# Fitting a nanobody to a PadR family regulator

A surface that mixes charged and hydrophobic side chains sets a binder two tasks at once. It must cover the nonpolar groups, and it must compensate any charged groups that it deprives of water. The site considered here, spread over helices and strands of a PadR family transcriptional regulator from Curtobacterium, posed this problem to a nanobody.

Target sequence: MSTPELREPAFWVLTTLARGRAHGYGIIQSVAELSAGNVALAVTTLYKTLERLESDGLVEGAGDEVTGGRLRRYYALTSAGTRRLEDETERLALKVRALEAGLRRPSVAPGRAVGA

Starting nanobody: EVQLVESGGGLVQPGGSLRLSCAASGFKSDNPYLIGWVRRAPGKGEELVARITSYSGSTYYADSVKGRFTISADISKNTAYLQMNSLRVEDTAVYYCARYDFGDDNPEGTVIWGQGTLVTVSS

Modelled complex:
């Protein structure tokens, strides 16, 4: 495996953008929603993550608009970004399957067994 | 005191060139930002002309100016530039430098405007 594991900010940013293009504040809001409030991206973390994802070819600019005196730059997944998320999904699925197999074993006490 | 000081406007003939400058001062922090120009022609709304990001150097240009205008930044001078070539009568407008800073206290962004620079393209 030559591809490093996605760090948590990158995972959530890419997952947000899989749902459609978004601007920076929209990404922060969507990450909080998708993570059920467990992840709140700091603004500086978001933009450093976006810079790295753009540099890696996983995210690209998807338009700019000026609305109400505010400039918004939109971001979207590239084809490579989509493939990276698909690979990550498979990697996580393997981990979940391994955990579930381990956790199905009964508590080990003398004379007890499950599945026997 | 945060401020944007603009320069470089004026009267120019069609086909001519101007270079707008926007010098930023008084800004604190490592906050990510965008800086660029928005223009207003008489009877028209705002048009985002060009902008550059602090965090990746990514640029945007309105379709009406692509190939003719170039935005750049000199970080050591805290200054952005808009090189405007092959100017047309339709480019006549007041050009406002705008900087949009994004921070945790205002993630939608805080905008600071320059004073505006008149560009007139006329025979």
């Amino acid at each position: 495996m030559s591809t490093p594991e996605l760090r948590e900010p990158a995972f959530w940013v890419l997952t947000t953008l899989a749902r459609g293009r978004a601007h920076g504040y929209g990404i922060i809001q969507s990450v909080a929603e998708l993570s059920a409030g467990n992840v709140a991206l700091a603004v500086t973390t978001l933009y450093k993550t976006l810079e790295r994802l753009e540099s890696d070819g996983l995210v690209e600019g998807a338009g700019d608009e000026v609305t109400g005196g505010r400039l918004r730059r939109y971001y979207a997944l590239t084809s490579a970004g989509t493939r990276r998320l698909e690979d990550e999904t498979e990697r996580l699925a393997l981990k979940v399957r391994a955990l579930e197999a381990g956790l199905r074993r009964p508590s080990v006490a003398p004379g007890r067994a499950v599945g026997a | 005191e945060v401020q944007l000081v603009e320069s470089g406007g004026g009267l120019v003939q069609p086909g001519g060139s101007l270079r707008l400058s926007c010098a930023a001062s008084g800004f604190k922090s490592d906050n990510p930002y965008l800086i660029g120009w928005v223009r207003r022609a008489p009877g028209k709304g705002e048009e985002l002309v060009a902008r550059i990001t602090s965090y990746s150097g990514s640029t945007y240009y309105a379709d009406s100016v692509k190939g003719r205008f170039t935005i750049s930044a000199d970080i050591s001078k805290n200054t952005a530039y808009l090189q405007m070539n092959s100017l047309r009568v339709e480019d006549t407008a007041v050009y406002y430098c705008a900087r949009y800073d994004f921070g945790d206290d205002n993630p939608e962004g805080t905008v600071i405007w320059g004073q505006g620079t008149l560009v007139t393209v006329s025979s």

All structures and effects on binding were a prediction model's presumably reasonable guesses, not measurements. Each design was made from the parent sequence, meaning the best one so far, and was compared with it. Mutations were carried forward only where stated.

## S56N/E108Y

In the starting nanobody, Ser56 of CDR2 hydrogen-bonded to target Glu54, while Glu108 of CDR3 lay against target Tyr25 and formed a salt bridge with Arg70. With asparagine and tyrosine in their places, computed binding went down, and no reliable complex emerged. Losing the charge pair was a plausible cause, although the two mutations could not be separated.

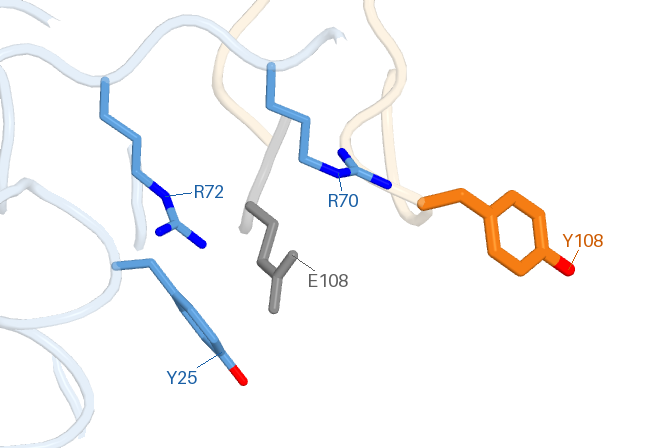
E108Y is overlaid on the parent's pose, with the old side chain gray, the new one orange, and target Tyr25, Arg70 and Arg72 blue. Here and below, any dashes link polar atoms that lie close in one sampled model; the discussion ignores those that don't recur across predictions.

## G103R/G109D

Two CDR3 glycines received charged side chains. Gly103 had only grazed target Val43, and the backbone of Gly109 had hydrogen-bonded to target Arg70. The pair was predicted to be harmful. The nanobody's placement became uncertain, perhaps because the loop needed the small size or backbone freedom of at least one glycine.

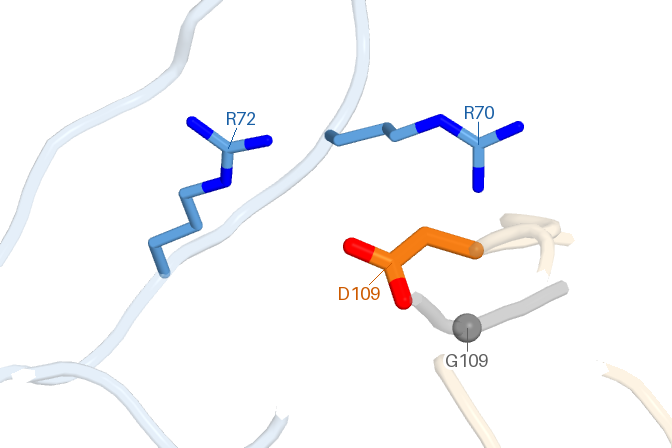
G109D is overlaid on the parent's pose beside target Arg70 and Arg72.

## R51K/S56R

This design altered CDR2 at Ser56, the partner of target Glu54, and at Arg51, which formed a salt bridge with target Asp64 and rested against Leu71 and the like-charged Arg73. It was a poorer predicted binder, with no dependable pose. Lysine keeps the charge but lacks arginine's flat guanidinium group, which may have mattered, though either mutation could have been responsible.

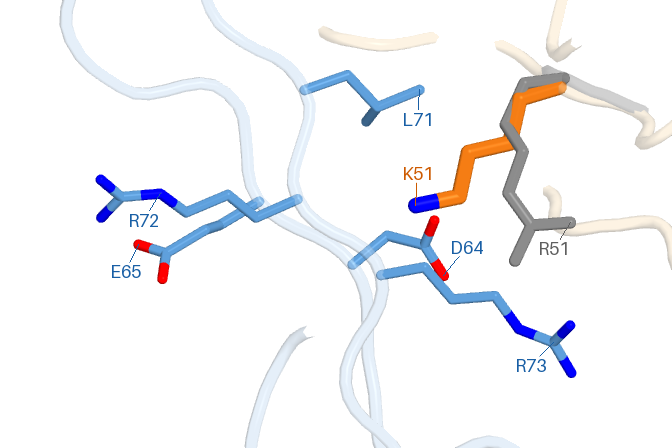
R51K is overlaid on the parent's pose near target Asp64, Leu71 and Arg73.

## E108D

Aspartate shortened the binder's Glu108, which touched target Tyr25 and Arg70, by one methylene group. Predicted binding was reduced, and the new contacts could not be assigned. Negative charge alone was apparently insufficient; glutamate's length probably let it lie along the ring and still reach the arginine.

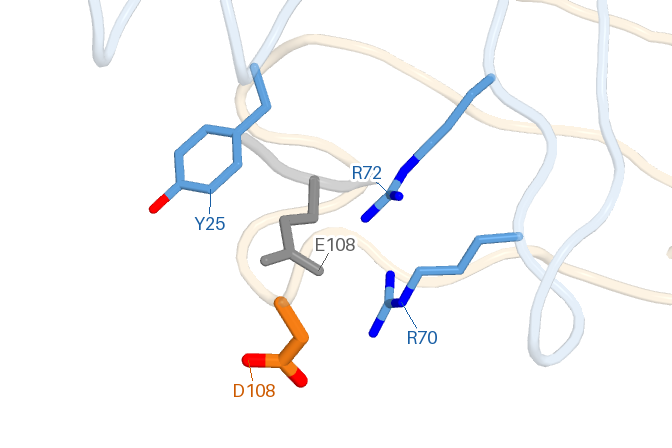
E108D is overlaid on the parent's pose with target Tyr25, Arg70 and Arg72.

## R51G

Glycine removed the side chain of binder Arg51, which had paired with target Asp64 and touched Leu71 but also sat close to the positive Arg73. Computed binding went down, leaving no well-defined complex. Any relief from charge repulsion was presumably outweighed by the lost salt bridge and packing.

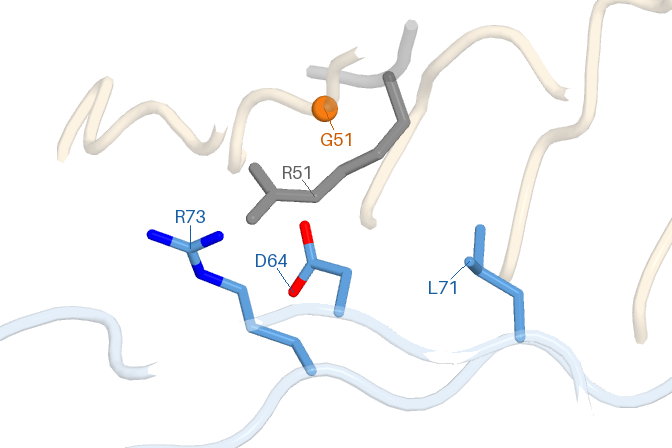
R51G is shown with target Asp64, Leu71 and Arg73.

## P32Y

In CDR1, tyrosine replaced Pro32, which had rested on the target's helical residues Val43 and Tyr47. Predicted binding was improved, and this design became the parent sequence. Tyr32 lay against target Tyr47, while binder Tyr55 gained contact with target Lys48 and lost a hydrogen bond to Tyr75. A broad aromatic side chain may have covered the target's ring better than proline did.

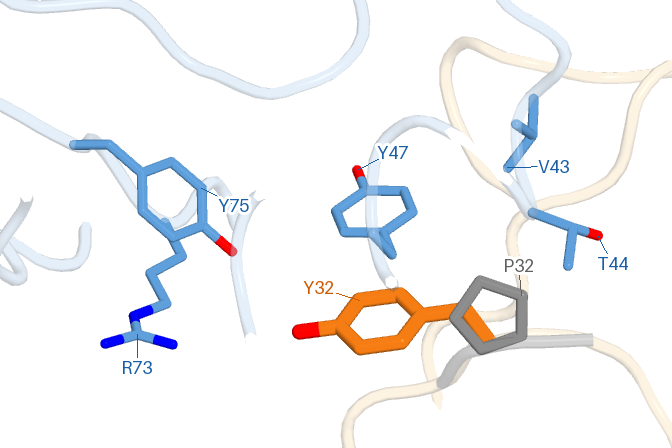
P32Y is shown with target residues including Val43, Tyr47 and Tyr75.

## S56G/P107E

Binder Ser56, now lying against target Glu51, became glycine, and Pro107 of CDR3, which sat on target Tyr25, became glutamate. Computed binding went down sharply, and no trustworthy pose remained. Proline both stiffens a loop and stacks well on aromatic rings, so its loss was a reasonable suspect, but the glycine could also have contributed.

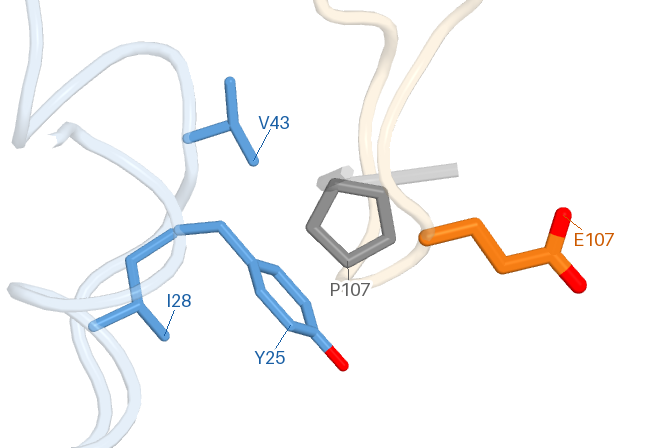
P107E is shown with target Tyr25, Ile28 and Val43.

## L34M

Leu34 of CDR1, in contact with Leu71 on a target strand, was changed to methionine. The mutation was predicted to be helpful and was carried forward. Met34 touched the same leucine, so the contacts alone did not explain the gain. Its flexible, unbranched chain may have fitted the hydrophobic surface more closely.

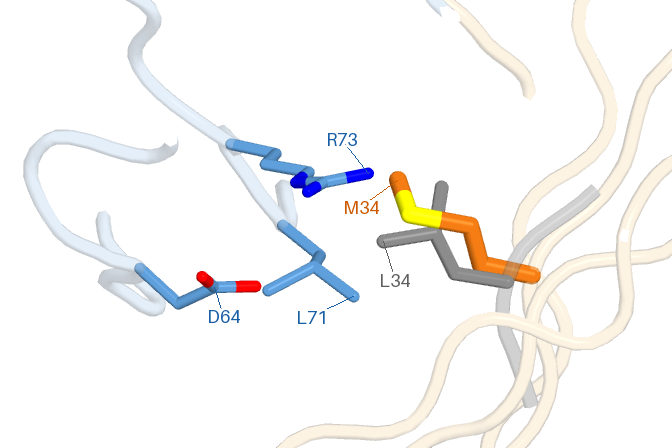
L34M is shown with target Asp64, Leu71 and Arg73.

## P107V

Valine, another small nonpolar residue, replaced binder Pro107 where it met target Tyr25. This design was a far poorer predicted binder and could not be placed with confidence. Hydrophobicity therefore seemed insufficient here, and the proline's ring shape or its restraint of the backbone was probably needed.

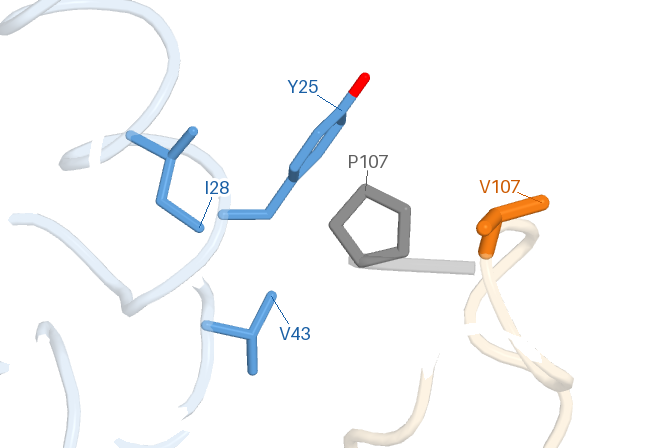
P107V is overlaid on the parent's pose near target Tyr25, Ile28 and Val43.

## S56R

Binder Ser56, which only brushed target Glu51 in this parent, became arginine. Predicted binding was essentially unchanged, and serine was retained. Arg56 contacted target Glu51 and Ser55, hydrogen-bonding to both, in the first case through backbone. Binder Tyr32 and Thr53 also gained hydrogen bonds to target Glu51, as did binder Ser58 to target Glu54. Such bonds may have added little because they merely replaced bonds to water.

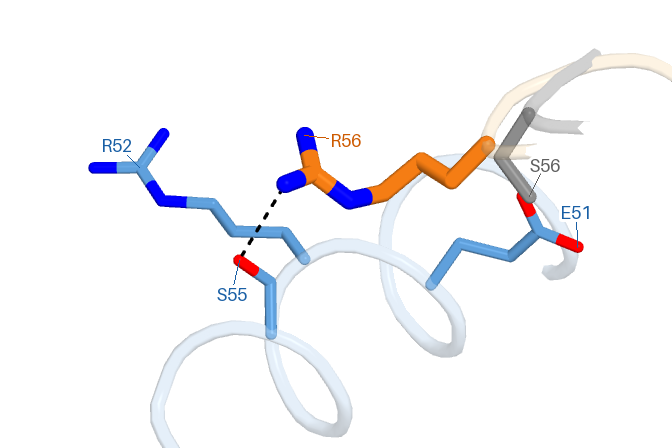
S56R is shown with target Glu51, Arg52 and Ser55.

## S56R/G109L

The same arginine, near target Glu51, was combined with leucine at binder Gly109, which by now had no persistent target contact. Predicted binding was greatly reduced, and the arrangement of the complex was unresolved. Since S56R alone had been harmless in this parent, the leucine was the likely cause. It may have crowded CDR3 or disfavored a backbone shape open to glycine.

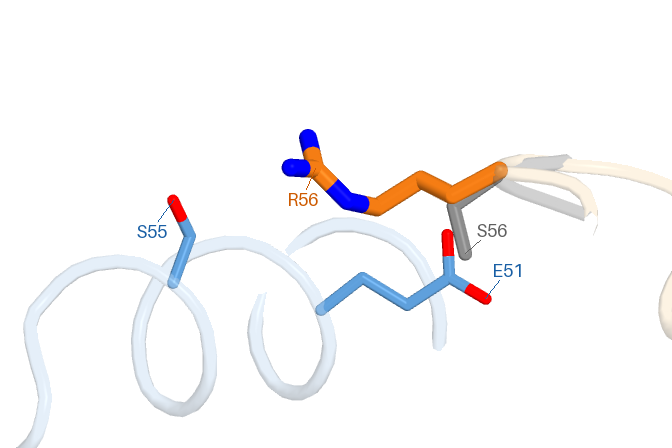
S56R is overlaid on the parent's pose beside target Glu51 and Ser55.

## Y55T

Tyr55 of CDR2, whose ring leaned on target Tyr47 and Lys48, gave way to the much smaller threonine. Computed binding went up, making this the new parent sequence. Thr55 touched target Glu51 and hydrogen-bonded to it, and binder Arg51 regained packing against target Arg73. A short hydroxyl-bearing side chain seemed to suit this acidic part of the helix better than a bulky ring.

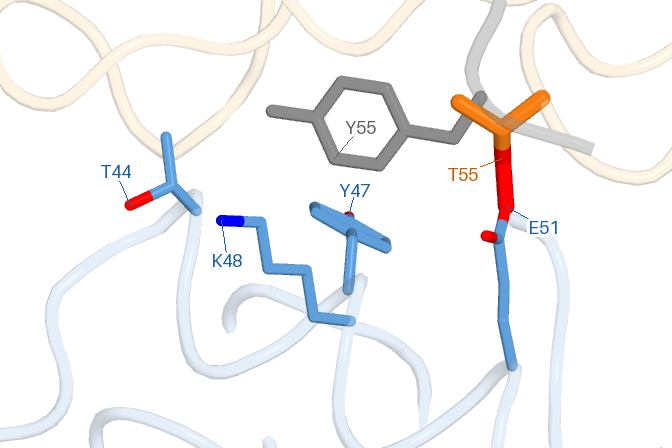
Y55T is shown with target Thr44, Tyr47, Lys48 and Glu51.

## R51W

Tryptophan replaced binder Arg51, the salt-bridge partner of target Asp64 and a neighbor of Leu71 and Arg73. The mutation was predicted to be very harmful. Trp51 touched all three residues but could not form the salt bridge. Elsewhere, binder Leu48 gained contact with target Leu71, and binder Asp104 lost contact with target Ala42. Packing apparently could not substitute for arginine's pairing with the carboxylate.

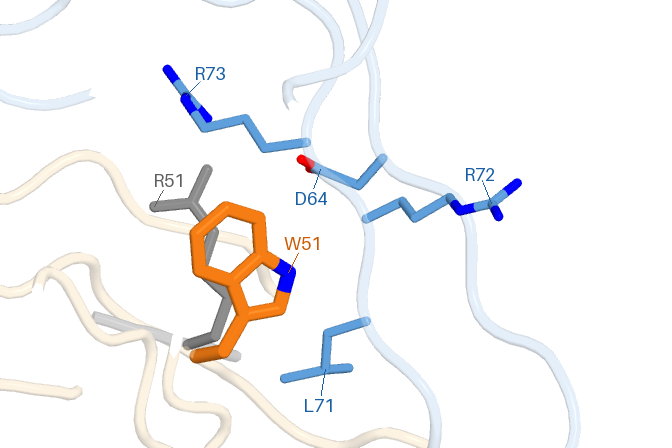
R51W is shown with target Asp64, Leu71, Arg72 and Arg73.

## T53D/Y100F

Thr53 of CDR2, in marginal contact with target Arg73, became aspartate, while Tyr100 of CDR3, resting on target Leu71, lost its hydroxyl. The result was a poorer predicted binder. Asp53 formed a salt bridge with target Arg73, and Phe100 lay against target Arg70 and Leu71, but binder Thr55 lost its hydrogen bond to target Glu51. That loss may have outweighed the new contacts, though neither mutation was tested alone.

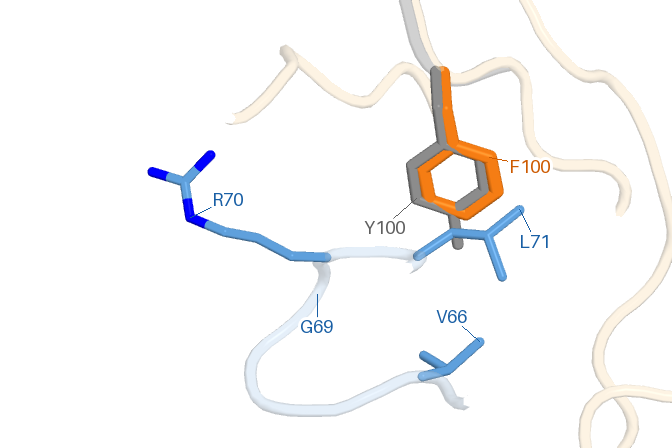
Y100F is shown with target Val66, Gly69, Arg70 and Leu71.

## M34E

Binder Met34, now touching both Leu71 and Arg73 of the target, was changed to glutamate. Computed binding went down steeply. Glu34 scarcely reached Leu71, and the salt bridges from binder Arg51 to target Asp64 and from binder Glu108 to target Arg70 disappeared. New contacts from binder Leu48 to target Leu71 and from binder Tyr100 to the backbone of target Gly69 did not compensate. A carboxylate on this hydrophobic patch probably unsettled the wider interface.

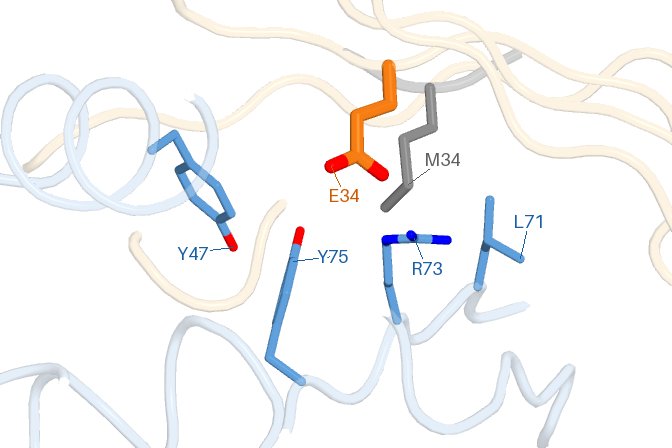
M34E is shown with target Tyr47, Leu71, Arg73 and Tyr75.

## F102Y/G103T

In CDR3, Phe102 had lain against target Tyr47, and Gly103 had grazed target Val43. With tyrosine and threonine at these positions, predicted binding was improved, and both entered the parent sequence. Tyr102 kept the ring contact and added a hydrogen bond to the backbone of target Leu71, while Thr103 still hardly met Val43. Binder Glu108 gained a salt bridge with target Arg72, binder Val111 reached target Gly69, and binder Asp104 lost its packing against target Val43. The loop had apparently resettled, through either mutation or both.

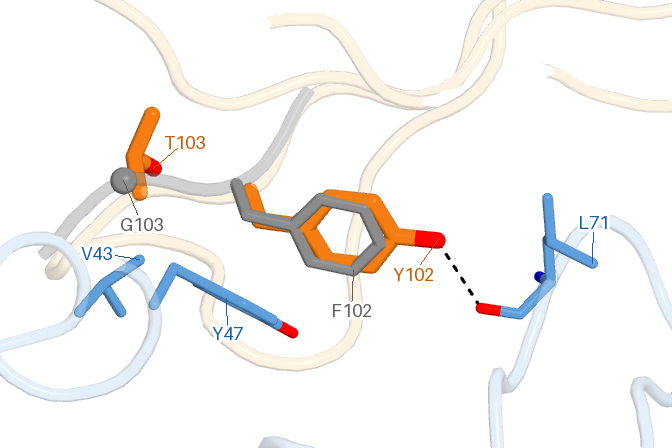
F102Y/G103T is shown with target Val43, Tyr47 and Leu71.

## Y102F

This reversion kept binder Thr103 but removed the hydroxyl from Tyr102, which touched target Tyr47 and bonded to the Leu71 backbone. It was predicted to be harmless, with no clear gain, so the parent stayed. Phe102 still met Tyr47, and binder Leu48 gained contact with target Leu71, but the hydrogen bond and the salt bridge to target Arg72 were lost. Both thus seemed dispensable, pointing to Thr103 as the source of the preceding gain, although its sparse contacts did not explain why.

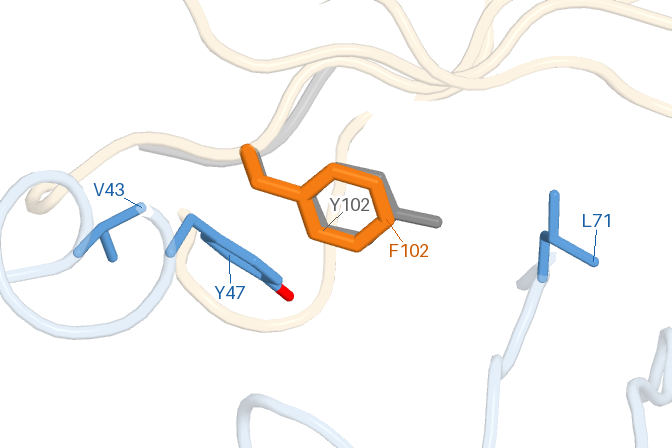
Y102F is shown with target Val43, Tyr47 and Leu71.

## S56D

Aspartate replaced binder Ser56, which touched target Glu51 and made a backbone hydrogen bond to it. Computed binding stayed about the same, and the mutation was not kept. Asp56 remained against Glu51, with its charge close to both that residue and target Glu54. Surrounding water may have screened the repulsion, which would also fit the tolerance of arginine here.

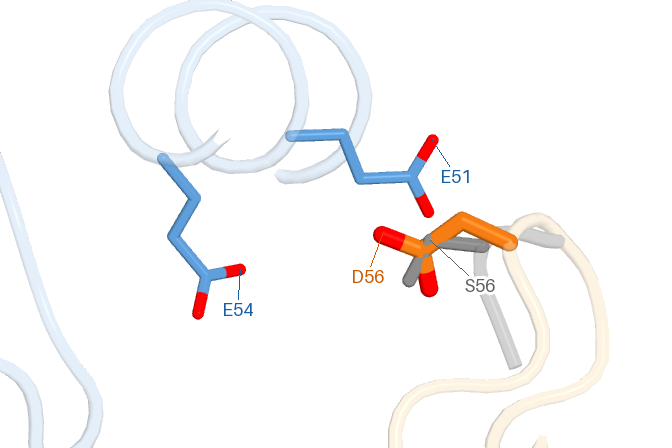
S56D is shown with target Glu51 and Glu54.

## P32Y/L34M/Y55T/F102Y/G103T

The best design overall carried these five mutations. It was a far better predicted binder than the starting nanobody, and its interface was modelled with confidence.

Final sequence: EVQLVESGGGLVQPGGSLRLSCAASGFKSDNYYMIGWVRRAPGKGEELVARITSTSGSTYYADSVKGRFTISADISKNTAYLQMNSLRVEDTAVYYCARYDYTDDNPEGTVIWGQGTLVTVSS

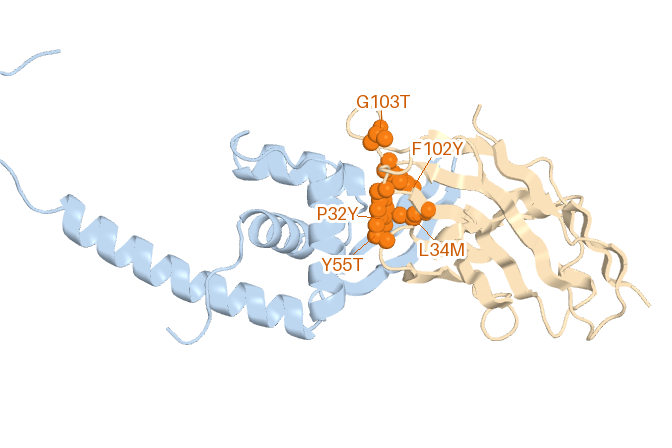
The whole final complex is shown with the target pale blue, the binder pale orange, and side chains that differ from the start as orange spheres.

Against the target's strands, the predictions favored binder Arg51 paired with target Asp64, and binder Met34 and Tyr100 covering target Leu71. Binder Leu48 and Tyr60 added packing around target Asp64. Against the helices, they favored aromatic rings at binder positions 32 and 102 beside target Tyr47, and a small hydrogen-bond donor, Thr55, facing target Glu51. In CDR3, they favored Pro107 on target Tyr25 and the full reach of Glu108 toward target Arg70, probably supported by Thr103 and Gly109, while binder Asp104 bonded to the backbone of target Val43.

Binder position 56 accepted either charge, and position 102 accepted phenylalanine or tyrosine. The binder changes to avoid, according to the predictions, were replacing Arg51 or Pro107, shortening Glu108, placing an acid at position 34 and, most likely, adding bulk at position 109.